Designing a nanobody against a Streptomyces DUF3846 protein

The nanobody covers a largely hydrophobic surface of a Streptomyces DUF3846 domain-containing protein, formed by helices and a neighbouring stretch of strand and loop. Every structure and binding effect here is computed, not measured.

Target: MPAAAFALILHPDASFRVIEWPRTGNTLSILYREIDCTSITVVDLSPEVSMWLDDEGILKNSPVNFPALQLYALTAPVHQTYHGTTVFTGGPDARGDTKGLTLDNCQALLKLVGIDVPTIPDPRTN

Starting nanobody: QVQLQESGGGLVQPGGSLRLSCAASGFTSDILYMGWFRQAPGKEREFVAASVVLLGLTNYADSVKGRFTISTDNAKNTVYLQMNSLNSGDTAVYYCAATTKTLLLLYLIDIYEYWGQGTQVTVSS

Numbering runs sequentially along each chain, without an antibody scheme. All replacements are in the binder, and each trial modifies the current lead, initially the starting nanobody.

Is the Leu103Ile + Leu105Val variant predicted to bind more strongly than the current lead?

Result: No, about equally. These CDR3 positions stay hydrophobic and peripheral. Ile103 grazes target Leu74 as leucine does, and Val105 adds only a faint touch there. Neither replacement is kept.

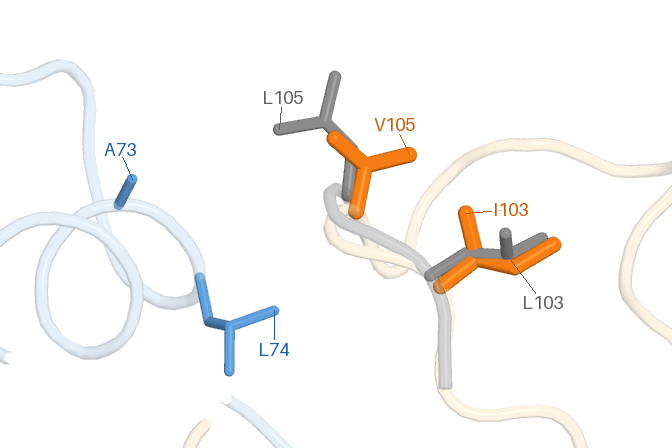
Leu103Ile + Leu105Val beside target Ala73 and Leu74, with old side chains gray, new ones orange and target residues blue. Here and below, any dashes link polar atoms that lie close in one sampled model; the description keeps to bonds found in a majority of the models.

True or false: Leu32Pro + Leu57Arg is predicted to favor binding.

Result: False; it strongly disfavors it, and no reliable pose emerges. In the lead, CDR1's Leu32 rests on target Leu112, and CDR2's Leu57 on target Leu45, Val49, Leu74 and Thr75. Burying charged arginine in that greasy patch is probably costly, though proline may contribute.

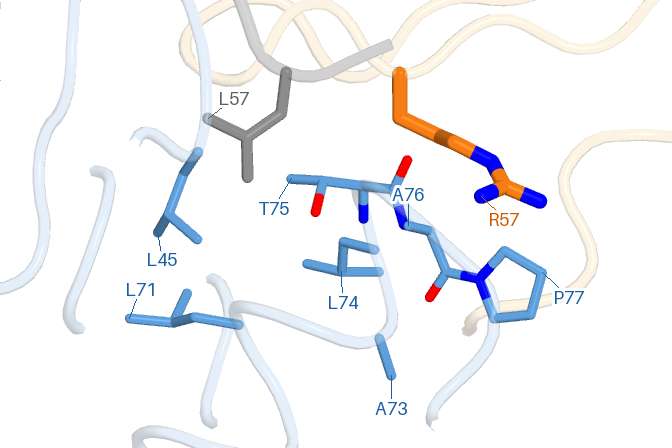
Leu57Arg among target Leu45, Leu71, Leu74 and Thr75.

Does Leu54Gly + Leu55Glu strengthen or weaken the modelled complex?

Result: It weakens it greatly, leaving the placement uncertain. In CDR2, Leu54 only skims the target, but Leu55 nestles against target Val49, Asn105, Ala108 and Leu109 and makes a backbone hydrogen bond to Ser46. Glutamate likely suits this mostly nonpolar pocket poorly, and glycine may loosen the loop.

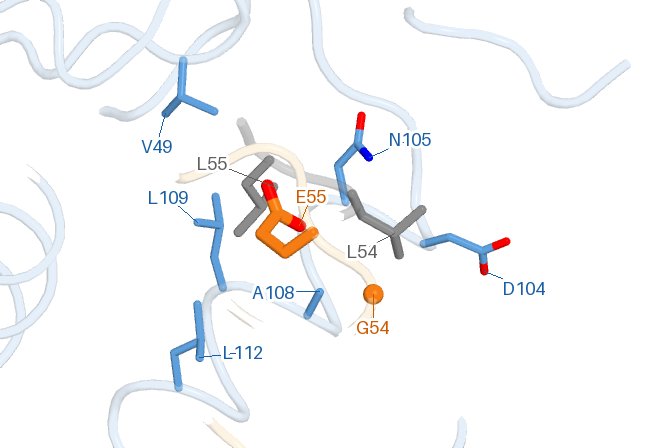
Leu54Gly + Leu55Glu near target Val49, Asn105, Ala108 and Leu109.

Up, down or flat: where does Leu32Pro + Leu57Met send predicted binding?

Result: Down. Pro32 gives up leucine's contact with target Leu112. Met57 retains target Leu45, Leu74 and Thr75, trading Val49 for Leu71. The lost CDR1 packing may outweigh anything methionine offers in this setting.

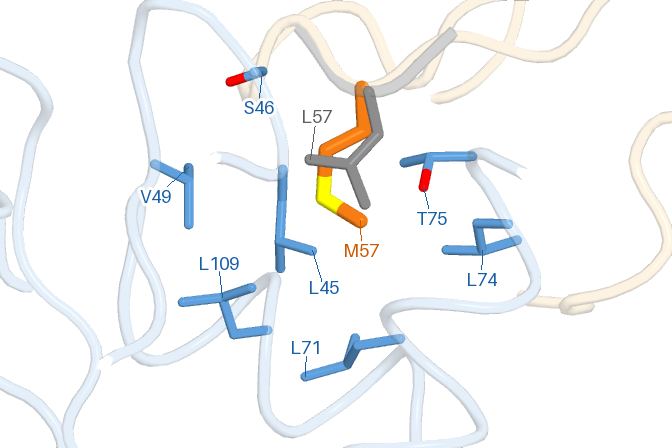
Leu57Met with target Leu45, Val49, Leu71, Leu74 and Thr75.

Would you expect Leu55Tyr + Leu106His to loosen the binder's hold?

Result: Yes, the predicted hold loosens sharply, with no dependable pose. Tyrosine may be too bulky for the pocket Leu55 fills, while histidine puts a polar ring where CDR3's Leu106 lies against target Leu74. Either could be responsible.

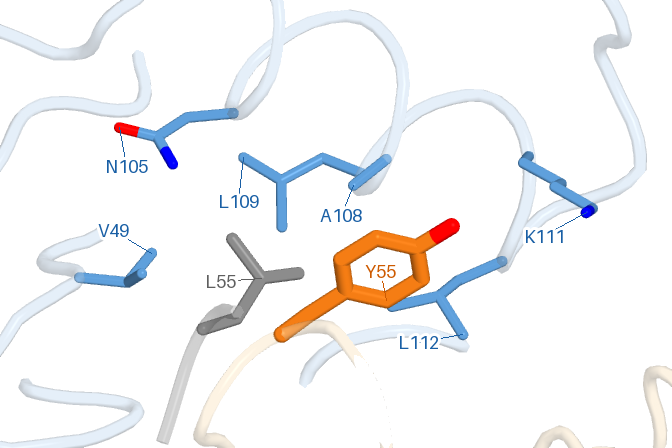
Leu55Tyr near target Val49, Asn105, Ala108 and Leu109.

With Leu55Ile + Leu57Ile + Leu104Asn, would the modelled binder hold on more firmly?

Result: No, less firmly. Ile55 preserves leucine's contacts, but Ile57 loses target Val49, and Asn104 in CDR3 drops a light touch on target Gln70 and Leu74. Slightly poorer hydrophobic coverage is plausible, but no single replacement can be blamed.

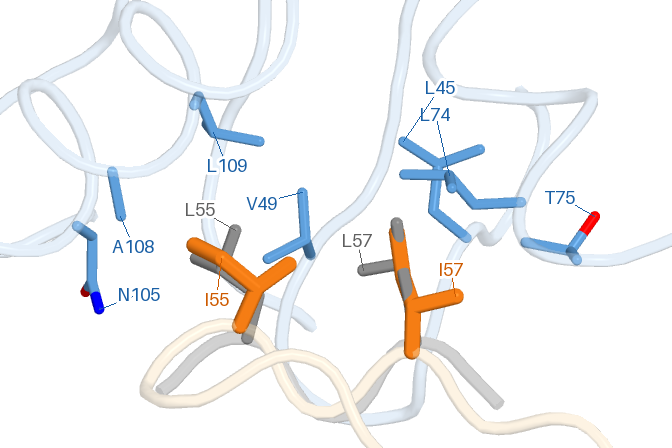
Leu55Ile + Leu57Ile against target Leu45, Val49, Leu74 and Leu109.

Is Leu57Arg + Thr58Val predicted to make a stronger binder?

Result: No, a far weaker one that cannot be placed reliably. Thr58 in CDR2 only brushes target Leu74 and Thr75. Arg57 has now fared badly with different companions, suggesting that its charge conflicts with the patch around target Leu45 and Leu74.

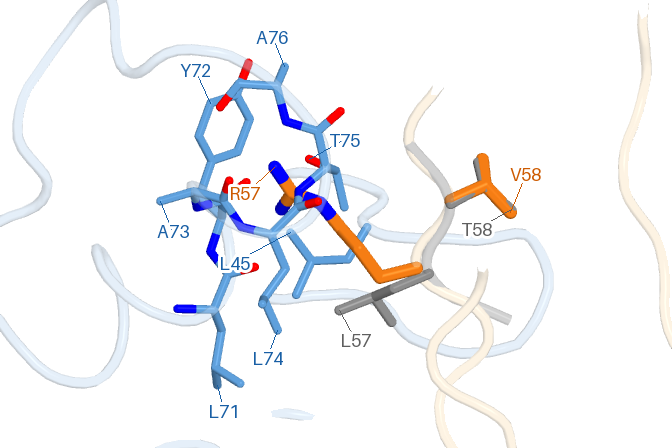
Leu57Arg + Thr58Val, laid onto the earlier design's pose, near target Leu45, Leu74 and Thr75.

True or false: Tyr33Ile + Leu54Ser + Leu105Val is predicted to favor binding.

Result: True, and this becomes the current lead. Ile33 in CDR1 gives up tyrosine's packing on target Leu112, Ser54 lightly touches target Asn105 and Ala108, and Val105 grazes target Leu74. Elsewhere, binder Thr100 gains a backbone hydrogen bond to target Lys111, while binder Leu57 loses target Leu74. Small, polar serine may suit its asparagine neighbour, but the contacts do not clearly explain the gain.

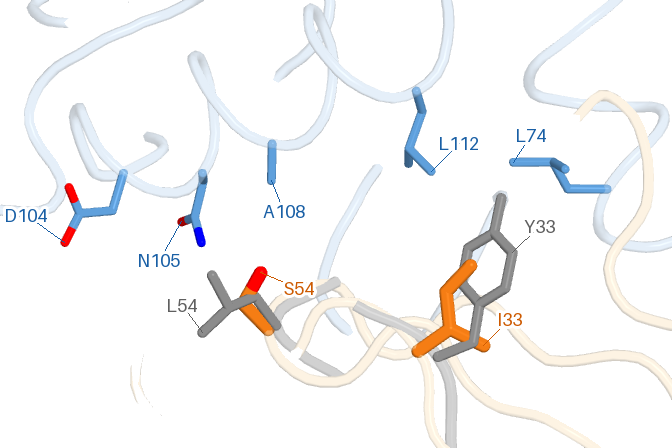
Tyr33Ile + Leu54Ser with target Asn105, Ala108 and Leu112.

Does Thr102Tyr + Ile111Glu strengthen or weaken the modelled complex?

Result: It strengthens it, and both CDR3 replacements are carried forward. Tyr102 keeps threonine's contacts with target Lys111 and Leu112 and reaches Gly114. Binder position 111 has no lasting target contact before or after. Binder Leu104 exchanges packing on target Gln70 for a backbone hydrogen bond to it, and the Thr100 bond disappears. The broad aromatic ring plausibly helps, though it is not tested alone.

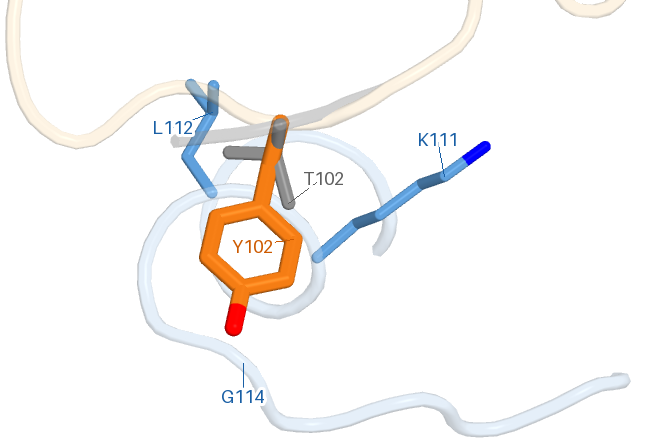
Thr102Tyr beside target Lys111, Leu112 and Gly114.

Up, down or flat: where does Leu32Pro + Leu57Met send predicted binding in this lead?

Result: Up, giving a new lead. Leu32 now scarcely touches target Leu112, so proline sacrifices little. Leu57 packs only against target Leu45 and Thr75, and flexible methionine adds Leu71 and Leu74. Binder Tyr102 also gains target Ala108. The pair that hurt earlier probably helps now because there is less to lose and more room to fill.

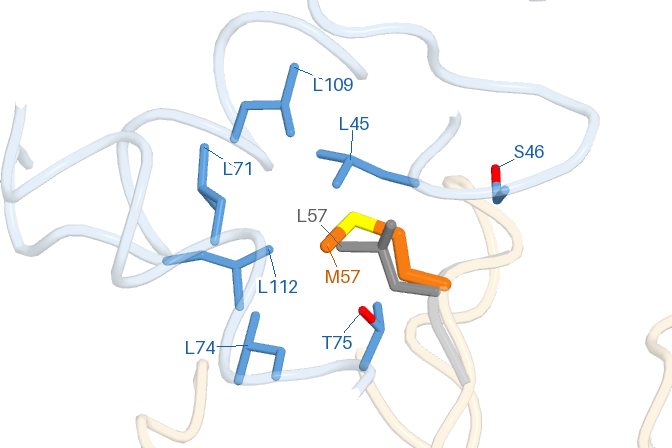
Leu57Met among target Leu45, Leu71, Leu74 and Thr75.

Would you expect Thr58Tyr + Asn59Asp to loosen the hold?

Result: Yes, the predicted loss is large. In CDR2, Asn59 hydrogen-bonds to the backbone of target Leu74, whereas Asp59 merely grazes that residue. Aspartate lacks asparagine's side-chain hydrogen donor, a likely cause. Tyr58 adds only a faint touch on target Pro47, and new packing of binder Leu104 on target Leu112 does not compensate.

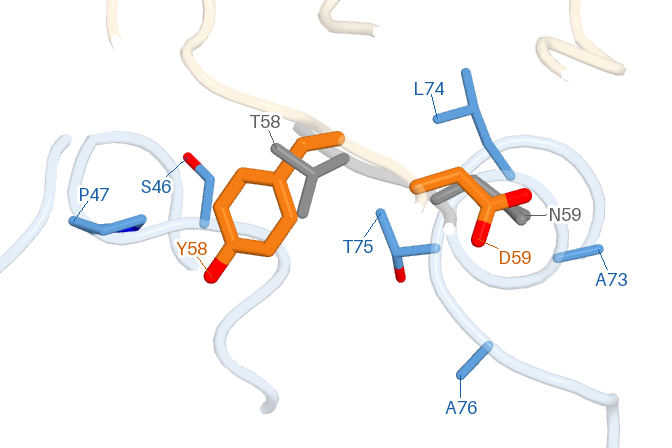
Thr58Tyr + Asn59Asp near target Pro47, Leu74 and Thr75.

With Met57Ile + Leu104Pro, would the modelled binder hold on more firmly?

Result: No, about as firmly, so the lead stays. Ile57 keeps target Leu45 and Leu74 but loses Leu71 and Thr75. Pro104 skims target Gln70, Leu74 and Leu112, as leucine does. The contacts do not show why the reduced packing is tolerated.

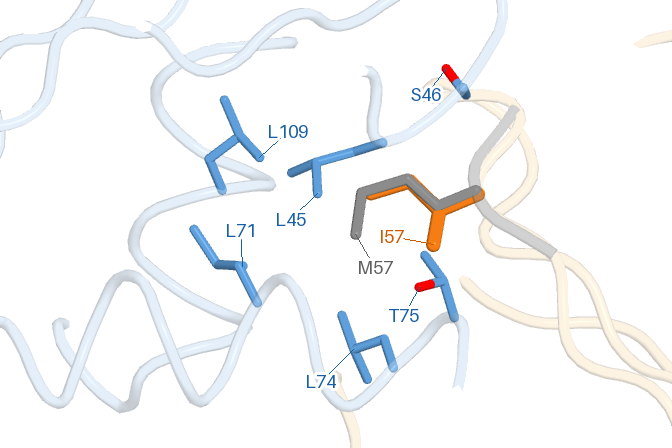
Met57Ile with target Leu45, Leu71, Leu74 and Thr75.

Is the Ser54Gly + Leu55Asp + Leu103Val variant predicted to bind more strongly?

Result: No, far more weakly, without a trustworthy pose. In this lead, Ser54 hydrogen-bonds to target Asn105 through backbone and side chain, while Leu103 remains peripheral. Glycine removes serine's hydroxyl, and aspartate brings charge to the pocket by target Val49 and Leu109, probably repeating glutamate's mismatch.

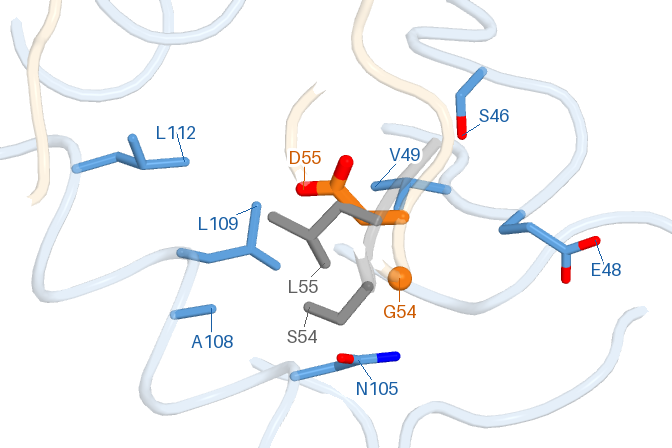
Ser54Gly + Leu55Asp, laid onto the earlier design's pose, near target Val49, Asn105 and Leu109.

True or false: Ser54Thr + Leu55Tyr + Leu103Ile is predicted to favor binding.

Result: False; it strongly disfavors it, and the pose is again unresolved. Threonine retains a hydroxyl, and Ile103 appeared earlier in a neutral pair. Suspicion therefore falls on Tyr55, which may crowd the pocket by target Val49 and Ala108.

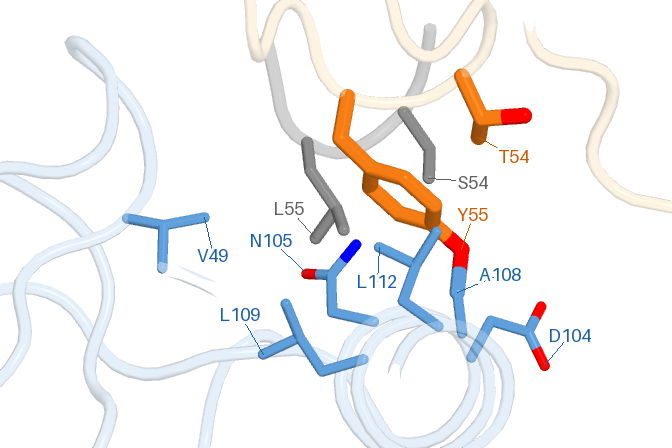
Ser54Thr + Leu55Tyr near target Val49, Asn105, Ala108 and Leu109.

Does Ser54Val + Leu103Ala + Leu104Arg strengthen or weaken the modelled complex?

Result: It weakens it greatly. Val54 keeps the backbone hydrogen bond to target Asn105 but cannot make serine's side-chain bond. Ala103 still grazes target Leu74 and Leu112, while Arg104 loses its touch on Leu112 and puts charge near Leu74. The missing hydroxyl and the added charge could both matter.

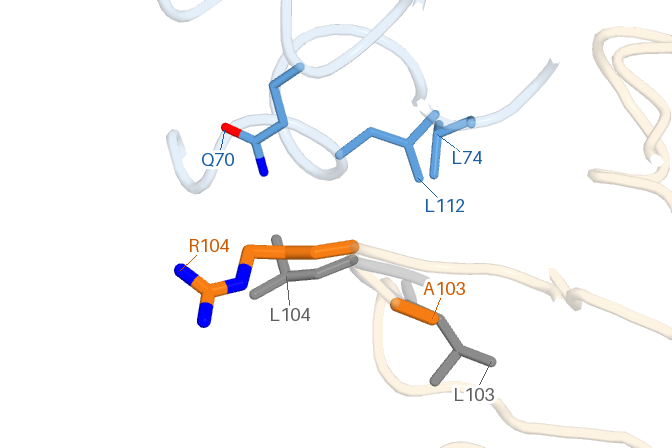
Leu103Ala + Leu104Arg beside target Gln70, Leu74 and Leu112.

The best design overall carries Leu32Pro + Tyr33Ile + Leu54Ser + Leu57Met + Thr102Tyr + Leu105Val + Ile111Glu. It is predicted to bind far better than the starting nanobody, with a confidently modelled interface.

Final nanobody: QVQLQESGGGLVQPGGSLRLSCAASGFTSDIPIMGWFRQAPGKEREFVAASVVSLGMTNYADSVKGRFTISTDNAKNTVYLQMNSLNSGDTAVYYCAATTKYLLVLYLIDEYEYWGQGTQVTVSS

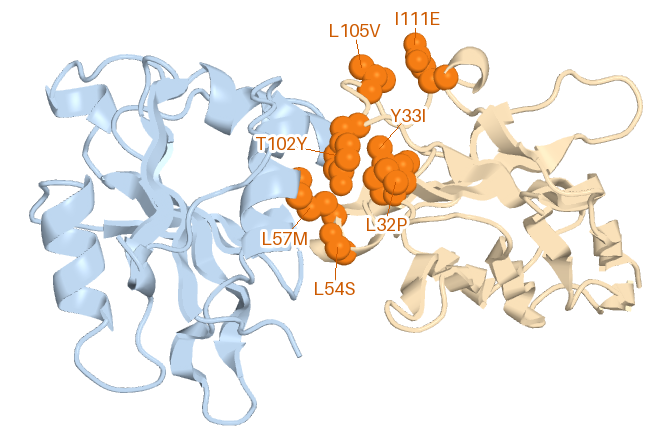
The final complex, target pale blue and binder pale orange, with side chains that differ from the start as orange spheres.

What does this target want from a binder? The predictions favor a hydrophobic core supplied by CDR2. Binder Leu55 fills the pocket of target Val49, Asn105, Ala108 and Leu109, with its backbone bonded to Ser46. Binder position 57 needs a nonpolar side chain for the patch around target Leu45 and Leu74, with methionine suiting the final setting. Alongside, the predictions favor small, polar Ser54 facing target Asn105, and Asn59 bonding to the backbone of target Leu74.

In CDR3, they favor aromatic Tyr102 across target Ala108, Lys111 and Leu112, with Leu106 on target Leu74. Binder Val52 also covers target Leu112, though it is never varied. Binder positions 103 to 105 tolerate some nonpolar substitutions.

Although replacements are only tested in combination, the predictions argue against acidic residues or tyrosine at binder position 55, arginine at 57 and aspartate at 59. They also show that the same replacements can hurt or help depending on the rest of the interface.